Scientist: The target is a GNAT superfamily N-acetyltransferase from Actinomycetota, possibly one domain of it: MHTIRDLLSDGRQPGPEDVVPREPGPGDLGWIVQRNAALYAAEYGGNADYEGLVARIVADDAQDHDRALERVWIAESDGRPVGSVMCVRDEAPATARLRLLLVEPDARGLGIGDRLVTAVVGFARGAGYRDLVLWTNDVLSAARRVCRRHGFDLVAEKPHRSFGRDLVGQDGRLSLDAGIRG

The starting binder is a nanobody, numbered sequentially along its chain: QVQLQESGGGLVMTGGSLRLSCAVSGRRSYDVSAAWFRQAPGKEREFVSGMSFLGGSTYSADSVKDRFTISRDKTKNTVYLQMNSLKPEDTAVYYCAAANRGPGTVYTEESDFRYWGQGTQVTVSS

Computed backbone of the complex, before any changes:
């Protein structure tokens, strides 16, 4: 069910150009925690451990944030957050890590994931990283498709037993050329 | 970066017990998957037991699965290996290892782990 306001708006659908990634404001980090936890629970039967982990990731970024090397984006549509992504430093030399890519189910299919990944790639290049990496499970097919469209290569797979399921953990890597920024 | 410090090794008689500890600290030390490996003299390092920090899943090598138990104290951010019914063939240097990805995954291959402790000697005598 969509809001009464959407019914009264004459059926206009937002396009990708209507969604502008921005930095988080007050309350947005909490939104990231809640939505990641709720969507994970709905799809995979997650628990408080996952929410606690996401909360720690977000809190560490807020406390130890390096503005030159790390950034959080909120995708907003009609005054509401509809997606988010983080770029953090990886421990490998000159490497950034994409984390916590999220698009609301009712906002999927609008290119929001592509806009968010584009923002991360552009930032990581501009910040001087040579590589952008991520880790995901094989069952997260939508996120995998977005990343593949942006040139991430699968560089490793490992079967694992998690949440009572047989899953395949996947490491993705995108090579960044510092000269491309040009 | 994640830092690992093992403790609790020593000399024990056959049939005895030891508990090894691995203090996990550093940036994003909550966002790891951890394991114990061991290396006996003249042998390759081998997987013993591992766990995920997300969800608490565990897996142990067949040779130890009914005698060794891996666990975690979240308050101290410490991983333990409880070793019971020890045998002379358990004599080895025991290493704590951590992977900085896949926090819900139990990894078992040496190459999966970026961070390693210095090791602690366990000697089982008759």
């Amino acid at each position: 069910m969509h809001t009464i306001r959407d019914l009264l708006s004459d059926g206009r659908q937002p396009g990708p150009e209507d969604v502008v990634p921005r930095e988080p404001g007050p309350g947005d980090l909490g939104w990231i925690v809640q939505r990641n936890a709720a969507l994970y629970a709905a799809e995979y039967g997650g628990n408080a451990d996952y929410e606690g982990l996401v909360a720690r990731i977000v809190a560490d970024d807020a406390q130890d944030h390096d503005r030159a090397l790390e950034r959080v984006w909120i995708a907003e549509s009609d005054g509401r957050p509809v997606g988010s992504v983080m770029c953090v430093r990886d421990e490998a030399p000159a490497t950034a890590r994409l984390r916590l890519l999220l698009v609301e189910p009712d906002a999927r299919g609008l290119g929001i994931g592509d806009r968010l990944v584009t923002a991360v790639v552009g930032f990581a290049r501009g910040a001087g990283y040579r590589d952008l990496v991520l880790w995901t499970n094989d069952v997260l097919s939508a996120a995998r498709r977005v990343c593949r469209r942006h040139g991430f290569d699968l560089v490793a797979e490992k079967p694992h037993r998690s949440f009572g399921r047989d899953l395949v953990g996947q490491d993705g890597r995108l090579s960044l050329d510092a000269g491309i920024r040009g | 970066q994640v830092q690992l410090q093992e403790s609790g090794g020593g000399l024990v008689m056959t049939g005895g017990s030891l508990r090894l500890s691995c203090a996990v600290s550093g940036r994003r030390s909550y966002d790891v998957s951890a394991a114990w490996f061991r290396q006996a003299p003249g042998k390759e390092r081998e997987f013993v037991s591992g766990m995920s920090f997300l969800g608490g899943s565990t897996y142990s090598a067949d040779s130890v699965k009914d005698r060794f138990t891996i666990s975690r104290d979240k308050t101290k951010n410490t991983v333990y290996l409880q070793m019971n019914s020890l045998k002379p063939e358990d004599t080895a240097v025991y290493y704590c290892a951590a992977a900085n990805r896949g926090p819900g995954t139990v990894y078992t291959e040496e190459s999966d782990f970026r961070y390693w402790g210095q090791g602690t000697q366990v000697t089982v005598s008759s």

Colleague: All structures and outcomes here come from computation, not from experiment.

Scientist: The first variant changes binder aspartate 31 to valine, glycine 55 to proline, threonine 105 to valine and aspartate 112 to glutamate. Asp31 meets target Leu53 and pairs with Arg99, Thr105 rests on target His160, and Gly55 and Asp112 graze target Asp49 and Lys158, respectively. Does this reduce the binder's hold?

Colleague: No, the predicted hold becomes firmer, and this is now the running best. Val105 lies against target Trp135, Lys158 and His160, Pro55 meets target Ser162, and Glu112 forms a salt bridge with target Lys158. Val31 has no steady partner. A more hydrophobic residue at 105 and a longer acid at 112 may suit this patch, though no substitution is isolated.

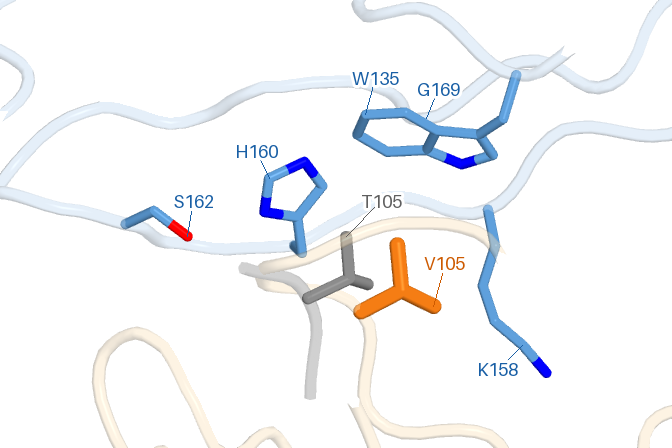
Threonine 105 to valine, with the old side chain gray, the new one orange, and target residues including Trp135, Lys158 and His160 blue. The close-ups each come from a single predicted structure, whose polar contacts are dashed; only those that persist from model to model count as bonds in the text.

Scientist: Take arginine 27 to leucine, valine 32 to isoleucine, valine 106 to tryptophan and tyrosine 115 to valine. In that order, the old residues pair with target Asp64, touch Leu53, graze Lys158 and rest on Glu91. Predict the effect on complex formation.

Colleague: It is predicted to be strongly disfavoured. No reliable binding arrangement emerges, so there are no new contacts to interpret. Losing the Arg27 salt bridge may contribute.

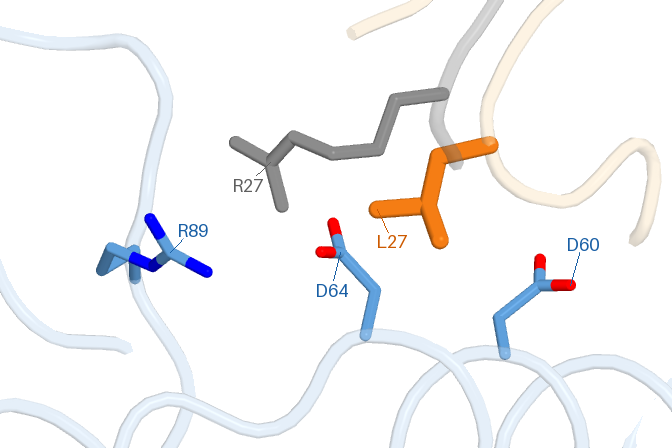
Arginine 27 to leucine, overlaid on the earlier pose beside target Asp60, Asp64 and Arg89.

Scientist: Consider valine 32 to leucine, leucine 54 to serine, glycine 104 to isoleucine and tyrosine 115 to aspartate. Val32 and Tyr115 touch target Leu53 and Glu91, Leu54 lies against target Asp49, Tyr50 and Phe163, and Gly104 skims target His160 and Ser162. Would binding be worse or better?

Colleague: Far worse in the prediction, with no dependable placement. Serine probably gives up leucine's hydrophobic packing, and isoleucine may crowd the CDR3 loop.

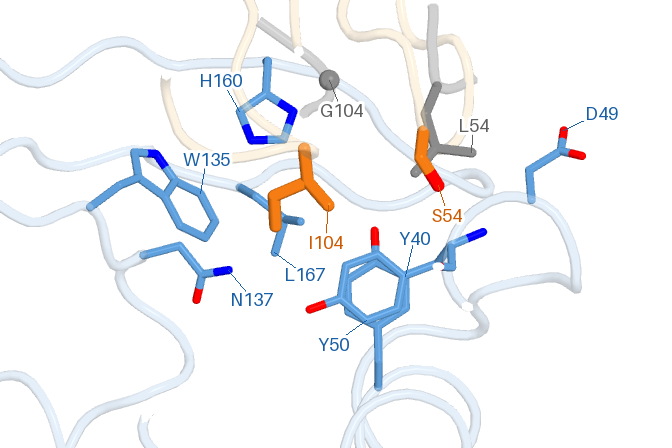
Leucine 54 to serine and glycine 104 to isoleucine, with target Asp49, Tyr50, Trp135 and His160.

Scientist: Could arginine 27 to alanine, tyrosine 107 to leucine, glutamate 109 to serine and arginine 114 to glutamine weaken the interaction? Arg27 pairs with target Asp64, Tyr107 touches target Lys158 while Glu109 grazes it, and Arg114 rests on target Glu91 and Ala92.

Colleague: Yes, it is expected to weaken greatly, and the binder's position becomes uncertain. Removing two arginines near acidic target residues may cost electrostatic attraction.

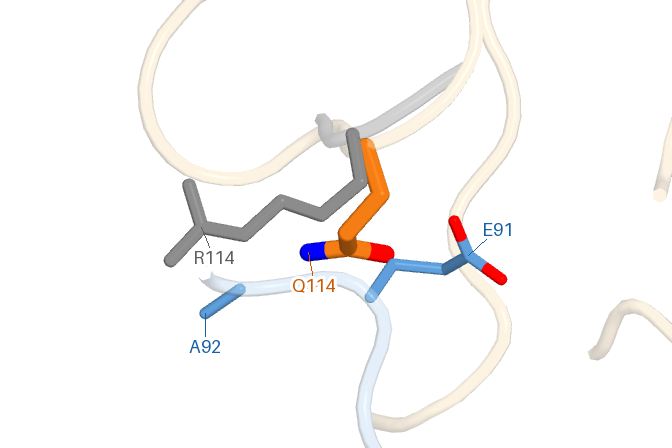
Arginine 114 to glutamine, overlaid on the earlier pose beside target Glu91 and Ala92.

Scientist: Next are tyrosine 30 to tryptophan, proline 55 to tyrosine, valine 105 to serine and tyrosine 115 to histidine. Tyr30 lies along target Arg56, Ile57 and Asp60 and hydrogen-bonds to Arg99. The others touch target Ser162, the Trp135 patch and Glu91, respectively. Is the hold reduced?

Colleague: Yes, the predicted hold falls sharply, leaving no credible complex. Small, polar serine probably covers the Trp135 patch poorly, and the larger rings at 30 and 55 may not fit.

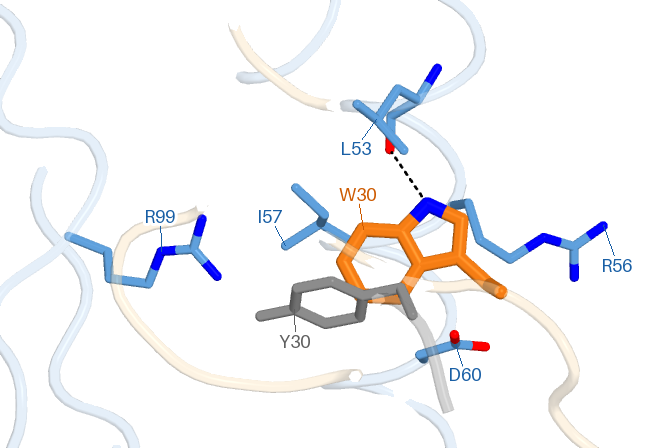
Tyrosine 30 to tryptophan, with target Arg56, Ile57, Asp60 and Arg99.

Scientist: Now take arginine 27 to phenylalanine, tyrosine 30 to arginine, leucine 54 to tyrosine and tyrosine 115 to tryptophan. Their target partners are, in order, Asp64; the Arg56 helix and Arg99; Asp49, Tyr50 and Phe163; and Glu91. What happens to complex formation?

Colleague: It is predicted to be disfavoured. Phe27 touches target Asp64 without a salt bridge, and Arg30 leaves its old partners to pair with target Glu91. Tyr54 meets target Asp49 and Leu53, while Trp115 stays on Glu91. The new charge pair apparently cannot make up for the losses.

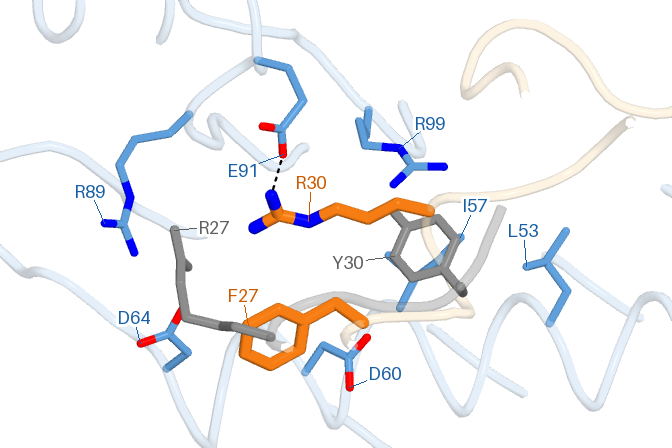
Tyrosine 30 to arginine and arginine 27 to phenylalanine, with target Asp60, Asp64, Glu91 and Arg99.

Scientist: Suppose we change proline 55 to valine, glycine 102 to aspartate, proline 103 to serine and arginine 114 to lysine. Pro55 touches target Ser162, Pro103 rests on target Trp135 while Gly102 skims it, and Arg114 meets target Glu91 and Ala92. Worse or better?

Colleague: Predicted binding is far worse, without a trustworthy arrangement. Proline restricts the backbone, so replacing two may loosen the binding loops.

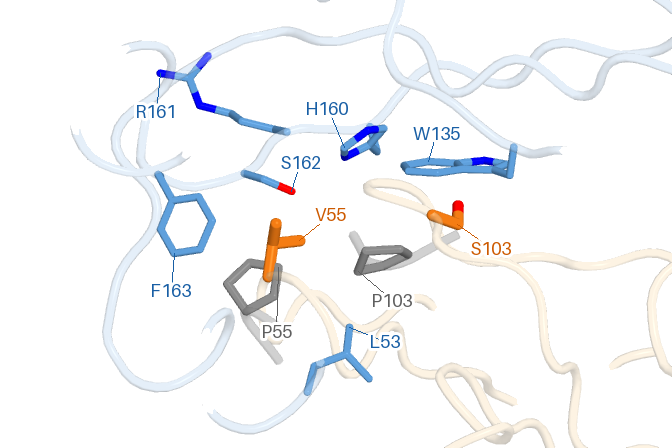
Proline 55 to valine and proline 103 to serine, overlaid on the earlier pose near target Trp135 and Ser162.

Scientist: Could serine 29 to aspartate, proline 103 to arginine, tyrosine 107 to phenylalanine and tyrosine 115 to isoleucine weaken the interaction? Ser29 grazes target Asp60, and the others rest on target Trp135, Lys158 and Glu91, respectively.

Colleague: Yes, a large weakening is predicted, and the binder cannot be placed reliably. Asp29 might repel target Asp60, and arginine may be too long for proline's spot.

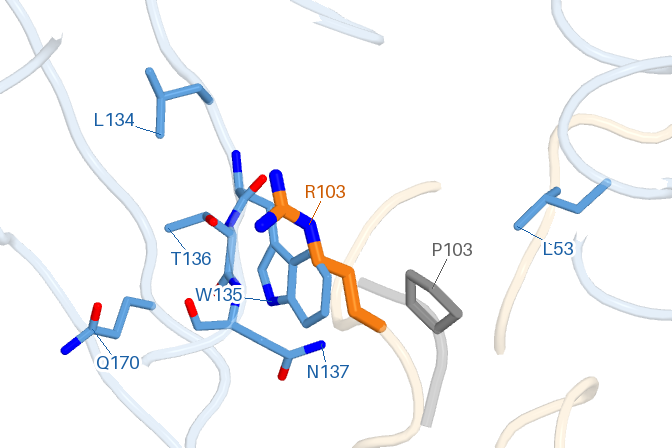
Proline 103 to arginine, overlaid on the earlier pose near target Leu53, Trp135 and Asn137.

Scientist: Another variant has tyrosine 30 to asparagine, serine 57 to proline, asparagine 100 to aspartate and threonine 108 to isoleucine. Tyr30 spans the target's Arg56 helix and Arg99, while the others only brush target Arg161, Arg99 and Lys158, respectively. Does the hold suffer?

Colleague: Yes, the modelled hold is much reduced, with no convincing complex. Asparagine probably cannot replace tyrosine's broad ring, though the other substitutions may matter too.

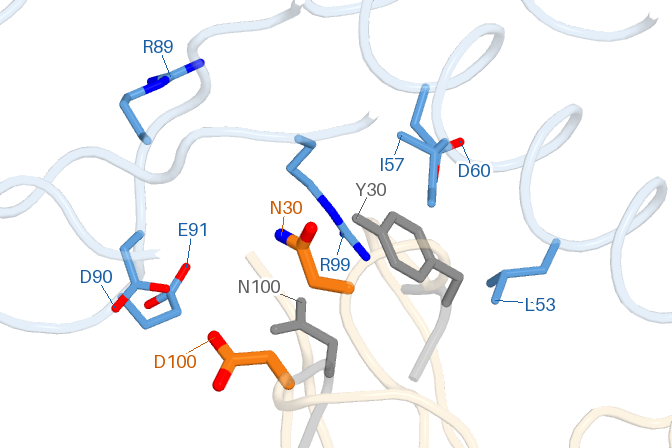
Tyrosine 30 to asparagine and asparagine 100 to aspartate, overlaid on the earlier pose near target Ile57, Asp60, Glu91 and Arg99.

Scientist: Predict the outcome of serine 29 to leucine, tyrosine 30 to valine, valine 105 to glutamate and tyrosine 115 to glutamine. On the target, the old residues respectively skim Asp60, span the Arg56 helix and Arg99, cover the Trp135 patch and touch Glu91.

Colleague: Complex formation is predicted to be heavily disfavoured, and the geometry is unresolved. Losing two aromatic rings and pressing a charge against target Trp135 are plausible costs.

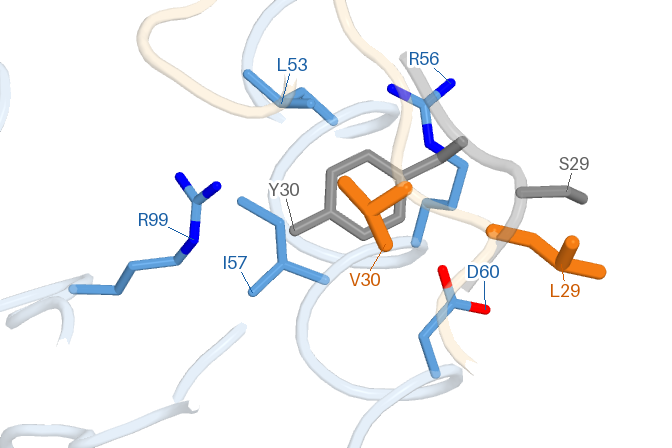
Tyrosine 30 to valine and serine 29 to leucine, with target Arg56, Ile57, Asp60 and Arg99.

Scientist: Would proline 55 to phenylalanine and proline 103 to leucine make binding worse or better? These prolines sit on target Ser162 and Trp135.

Colleague: Far worse, as computed. The binder shifts, and both new residues reach target Tyr40 and Tyr44, with Leu103 making backbone hydrogen bonds to target Tyr40 and Asn137. Meanwhile, binder Val105 leaves target Trp135, and binder Arg28 loses its salt bridge to target Asp64. The new contacts seem to displace more useful ones.

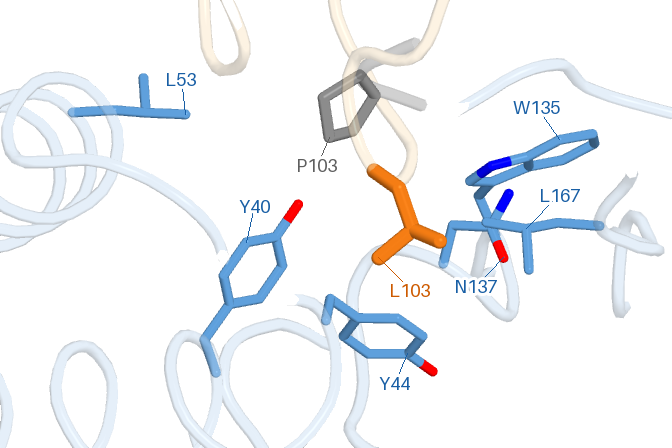
Proline 103 to leucine, with target Tyr40, Tyr44, Trp135 and Asn137.

Scientist: Consider valine 31 to phenylalanine, valine 105 to threonine, glutamate 112 to aspartate and arginine 114 to tyrosine. Val31 has no steady partner, Val105 covers the target's Trp135 patch, Glu112 pairs with target Lys158, and Arg114 meets target Glu91 and Ala92. Could the interaction weaken?

Colleague: Yes, it is predicted to weaken. Phe31 finds no lasting contact, Asp112 keeps the salt bridge, and Tyr114 touches target Glu91. Thr105 retains only target Lys158, suggesting that a hydroxyl suits this patch less than valine's methyl does.

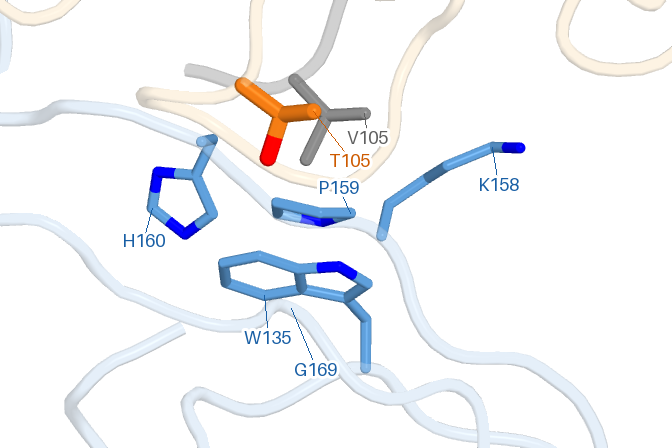
Valine 105 to threonine, with target Trp135, Lys158 and His160.

Scientist: What about asparagine 100 to serine together with arginine 114 to tyrosine? Asn100 grazes target Arg99, and Arg114 rests on target Glu91 and Ala92. Is the hold reduced?

Colleague: No, the predicted hold is firmer, making this the running best. Ser100 hydrogen-bonds to target Glu91 and, through its backbone, to Arg99, which loses its bond to binder Tyr30. Tyr114 keeps arginine's packing and bonds to the target Glu91 backbone. These bonds may explain the gain, but Tyr114 also appears in the previous, poorer variant, so it is no guarantee.

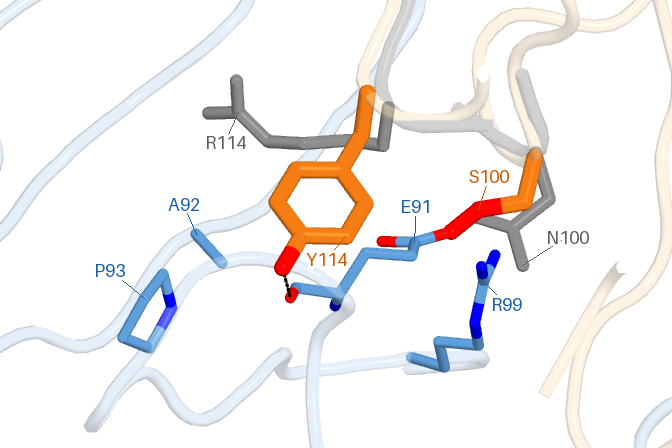
Arginine 114 to tyrosine and asparagine 100 to serine, with target Glu91, Ala92 and Arg99.

Scientist: Take tyrosine 30 to phenylalanine, arginine 101 to leucine, valine 105 to proline and tyrosine 114 to asparagine. Arg101 pairs with target Asp171 beside Arg97. The others contact the target's Arg56 helix, Trp135 patch and Glu91 loop, respectively. Predict the effect on complex formation.

Colleague: It is predicted to be strongly disfavoured. Phe30 moves to target Arg99 and Pro105 keeps the patch, but Leu101 and Asn114 make no stable contact, and binder Ser100 loses its hydrogen bonds. Losing those polar anchors together is a likely cause.

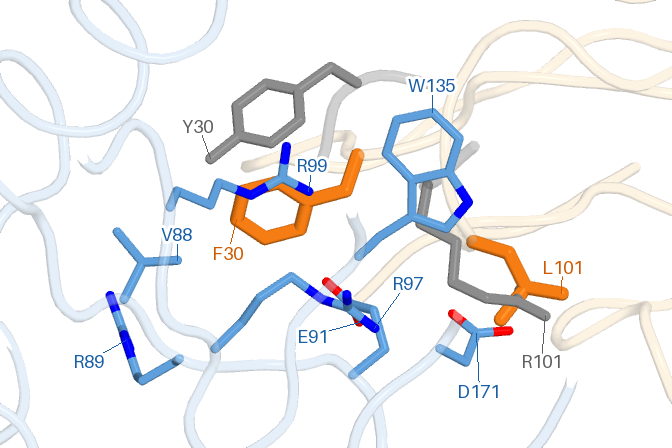
Tyrosine 30 to phenylalanine and arginine 101 to leucine, with target Arg97, Arg99 and Asp171.

Scientist: Suppose we change arginine 28 to leucine, valine 32 to glutamate, serine 52 to alanine and phenylalanine 53 to arginine. Arg28 pairs with target Asp64 and Glu70 but lies near Arg89, Val32 touches target Leu53, and the other two lack steady partners. Worse or better?

Colleague: Better in the prediction, so this becomes the running best. Glu32 forms a salt bridge with target Arg99, and Leu28 rests on target Arg56 while its backbone bonds to Asp60. Ala52 stays unengaged, and binder Arg53 touches target Leu53, near the like charge of Arg56. Binder Arg27 picks up target Glu70, though close to Arg89, and binder Tyr30 leaves the helix. The rearranged CDR1 may match the target's charges better overall.

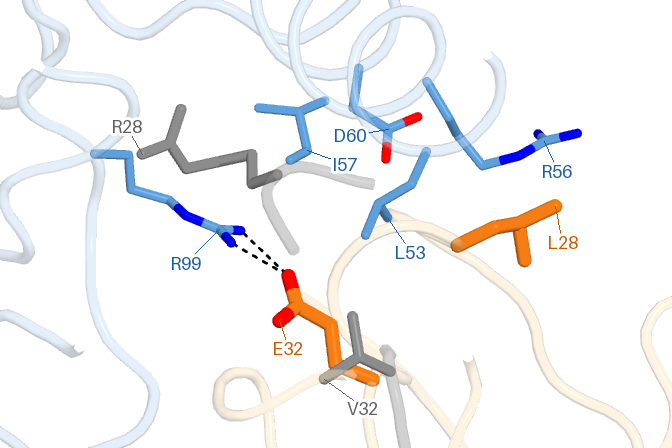
Arginine 28 to leucine and valine 32 to glutamate, with the old binder overlaid on the new pose near target Arg56, Asp60 and Arg99.

Scientist: Could serine 100 to alanine, arginine 101 to tyrosine, glycine 102 to phenylalanine and valine 105 to leucine weaken the interaction? Ser100 now only brushes target Asp90, Arg97 and Arg99. Arg101 pairs with target Asp171, and both it and Val105 rest on target Trp135, which Gly102 skims.

Colleague: Yes, it is expected to weaken severely, with no reliable fit. Tyrosine cannot keep that salt bridge, and the added bulk may crowd target Trp135.

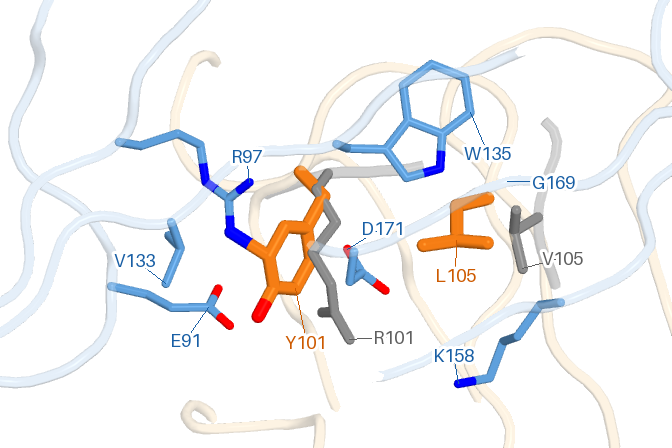
Arginine 101 to tyrosine and valine 105 to leucine, with target Arg97, Trp135, Lys158 and Asp171.

Scientist: Consider arginine 27 to histidine, serine 29 to aspartate, tyrosine 30 to tryptophan and glycine 104 to tryptophan. Arg27 pairs with target Asp64 and Glu70, Ser29 bonds to target Asp60, Tyr30 bonds to the target Arg89 backbone, and Gly104 grazes target His160 and Ser162. Is the hold reduced?

Colleague: Yes, the predicted hold drops greatly, and the placement is uncertain. Trading positive for negative charge beside the target's acids probably hurts, as may tryptophan's bulk at 104.

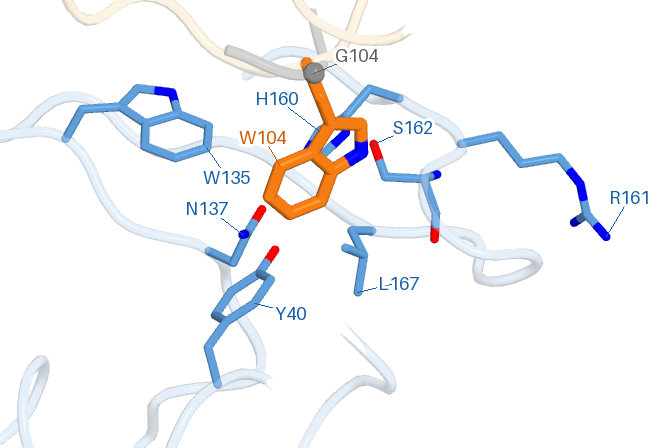
Glycine 104 to tryptophan, overlaid on the earlier pose near target Trp135, His160 and Ser162.

Scientist: Which design is best overall?

Colleague: The one that accumulates the substitutions of the first, thirteenth and fifteenth variants. It has a confidently modelled interface and is predicted to bind far better than the start: QVQLQESGGGLVMTGGSLRLSCAVSGRLSYVESAAWFRQAPGKEREFVSGMARLPGSTYSADSVKDRFTISRDKTKNTVYLQMNSLKPEDTAVYYCAAASRGPGVVYTEESEFYYWGQGTQVTVSS

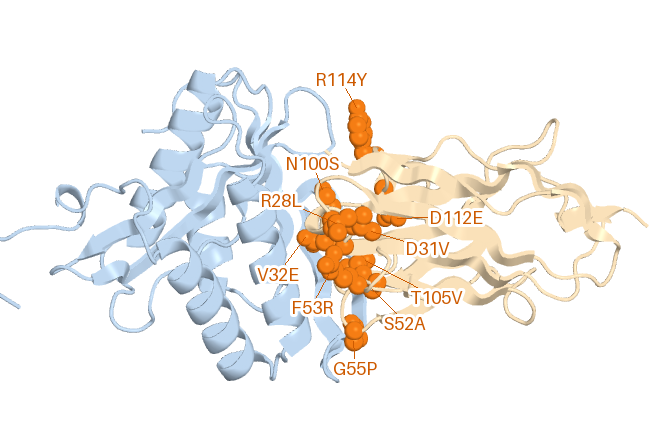
The final complex, with the target pale blue, the binder pale orange and side chains that differ from the start as orange spheres.

Scientist: What does this target want from a binder?

Colleague: The predictions favour compact hydrophobic packing surrounded by matched charges. Binder Pro103 and Val105 cover target Trp135, Leu54 lies on target Asp49, Tyr50 and Leu53, and Pro55 meets target Ser162. Arginines at 27 and 101 face target acids Asp64, Glu70 and Asp171, while glutamates at 32 and 112 face target Arg99 and Lys158. Small, polar Ser29 bonds to target Asp60, and tyrosines at 114 and 115 lie on the target's Glu91 loop.

They disfavour variants that remove those arginines or prolines, put a polar residue at 105, enlarge binder Gly102 or Gly104, or replace binder Tyr30 or Tyr115. Because the substitutions always come in groups, each single-position preference remains an inference.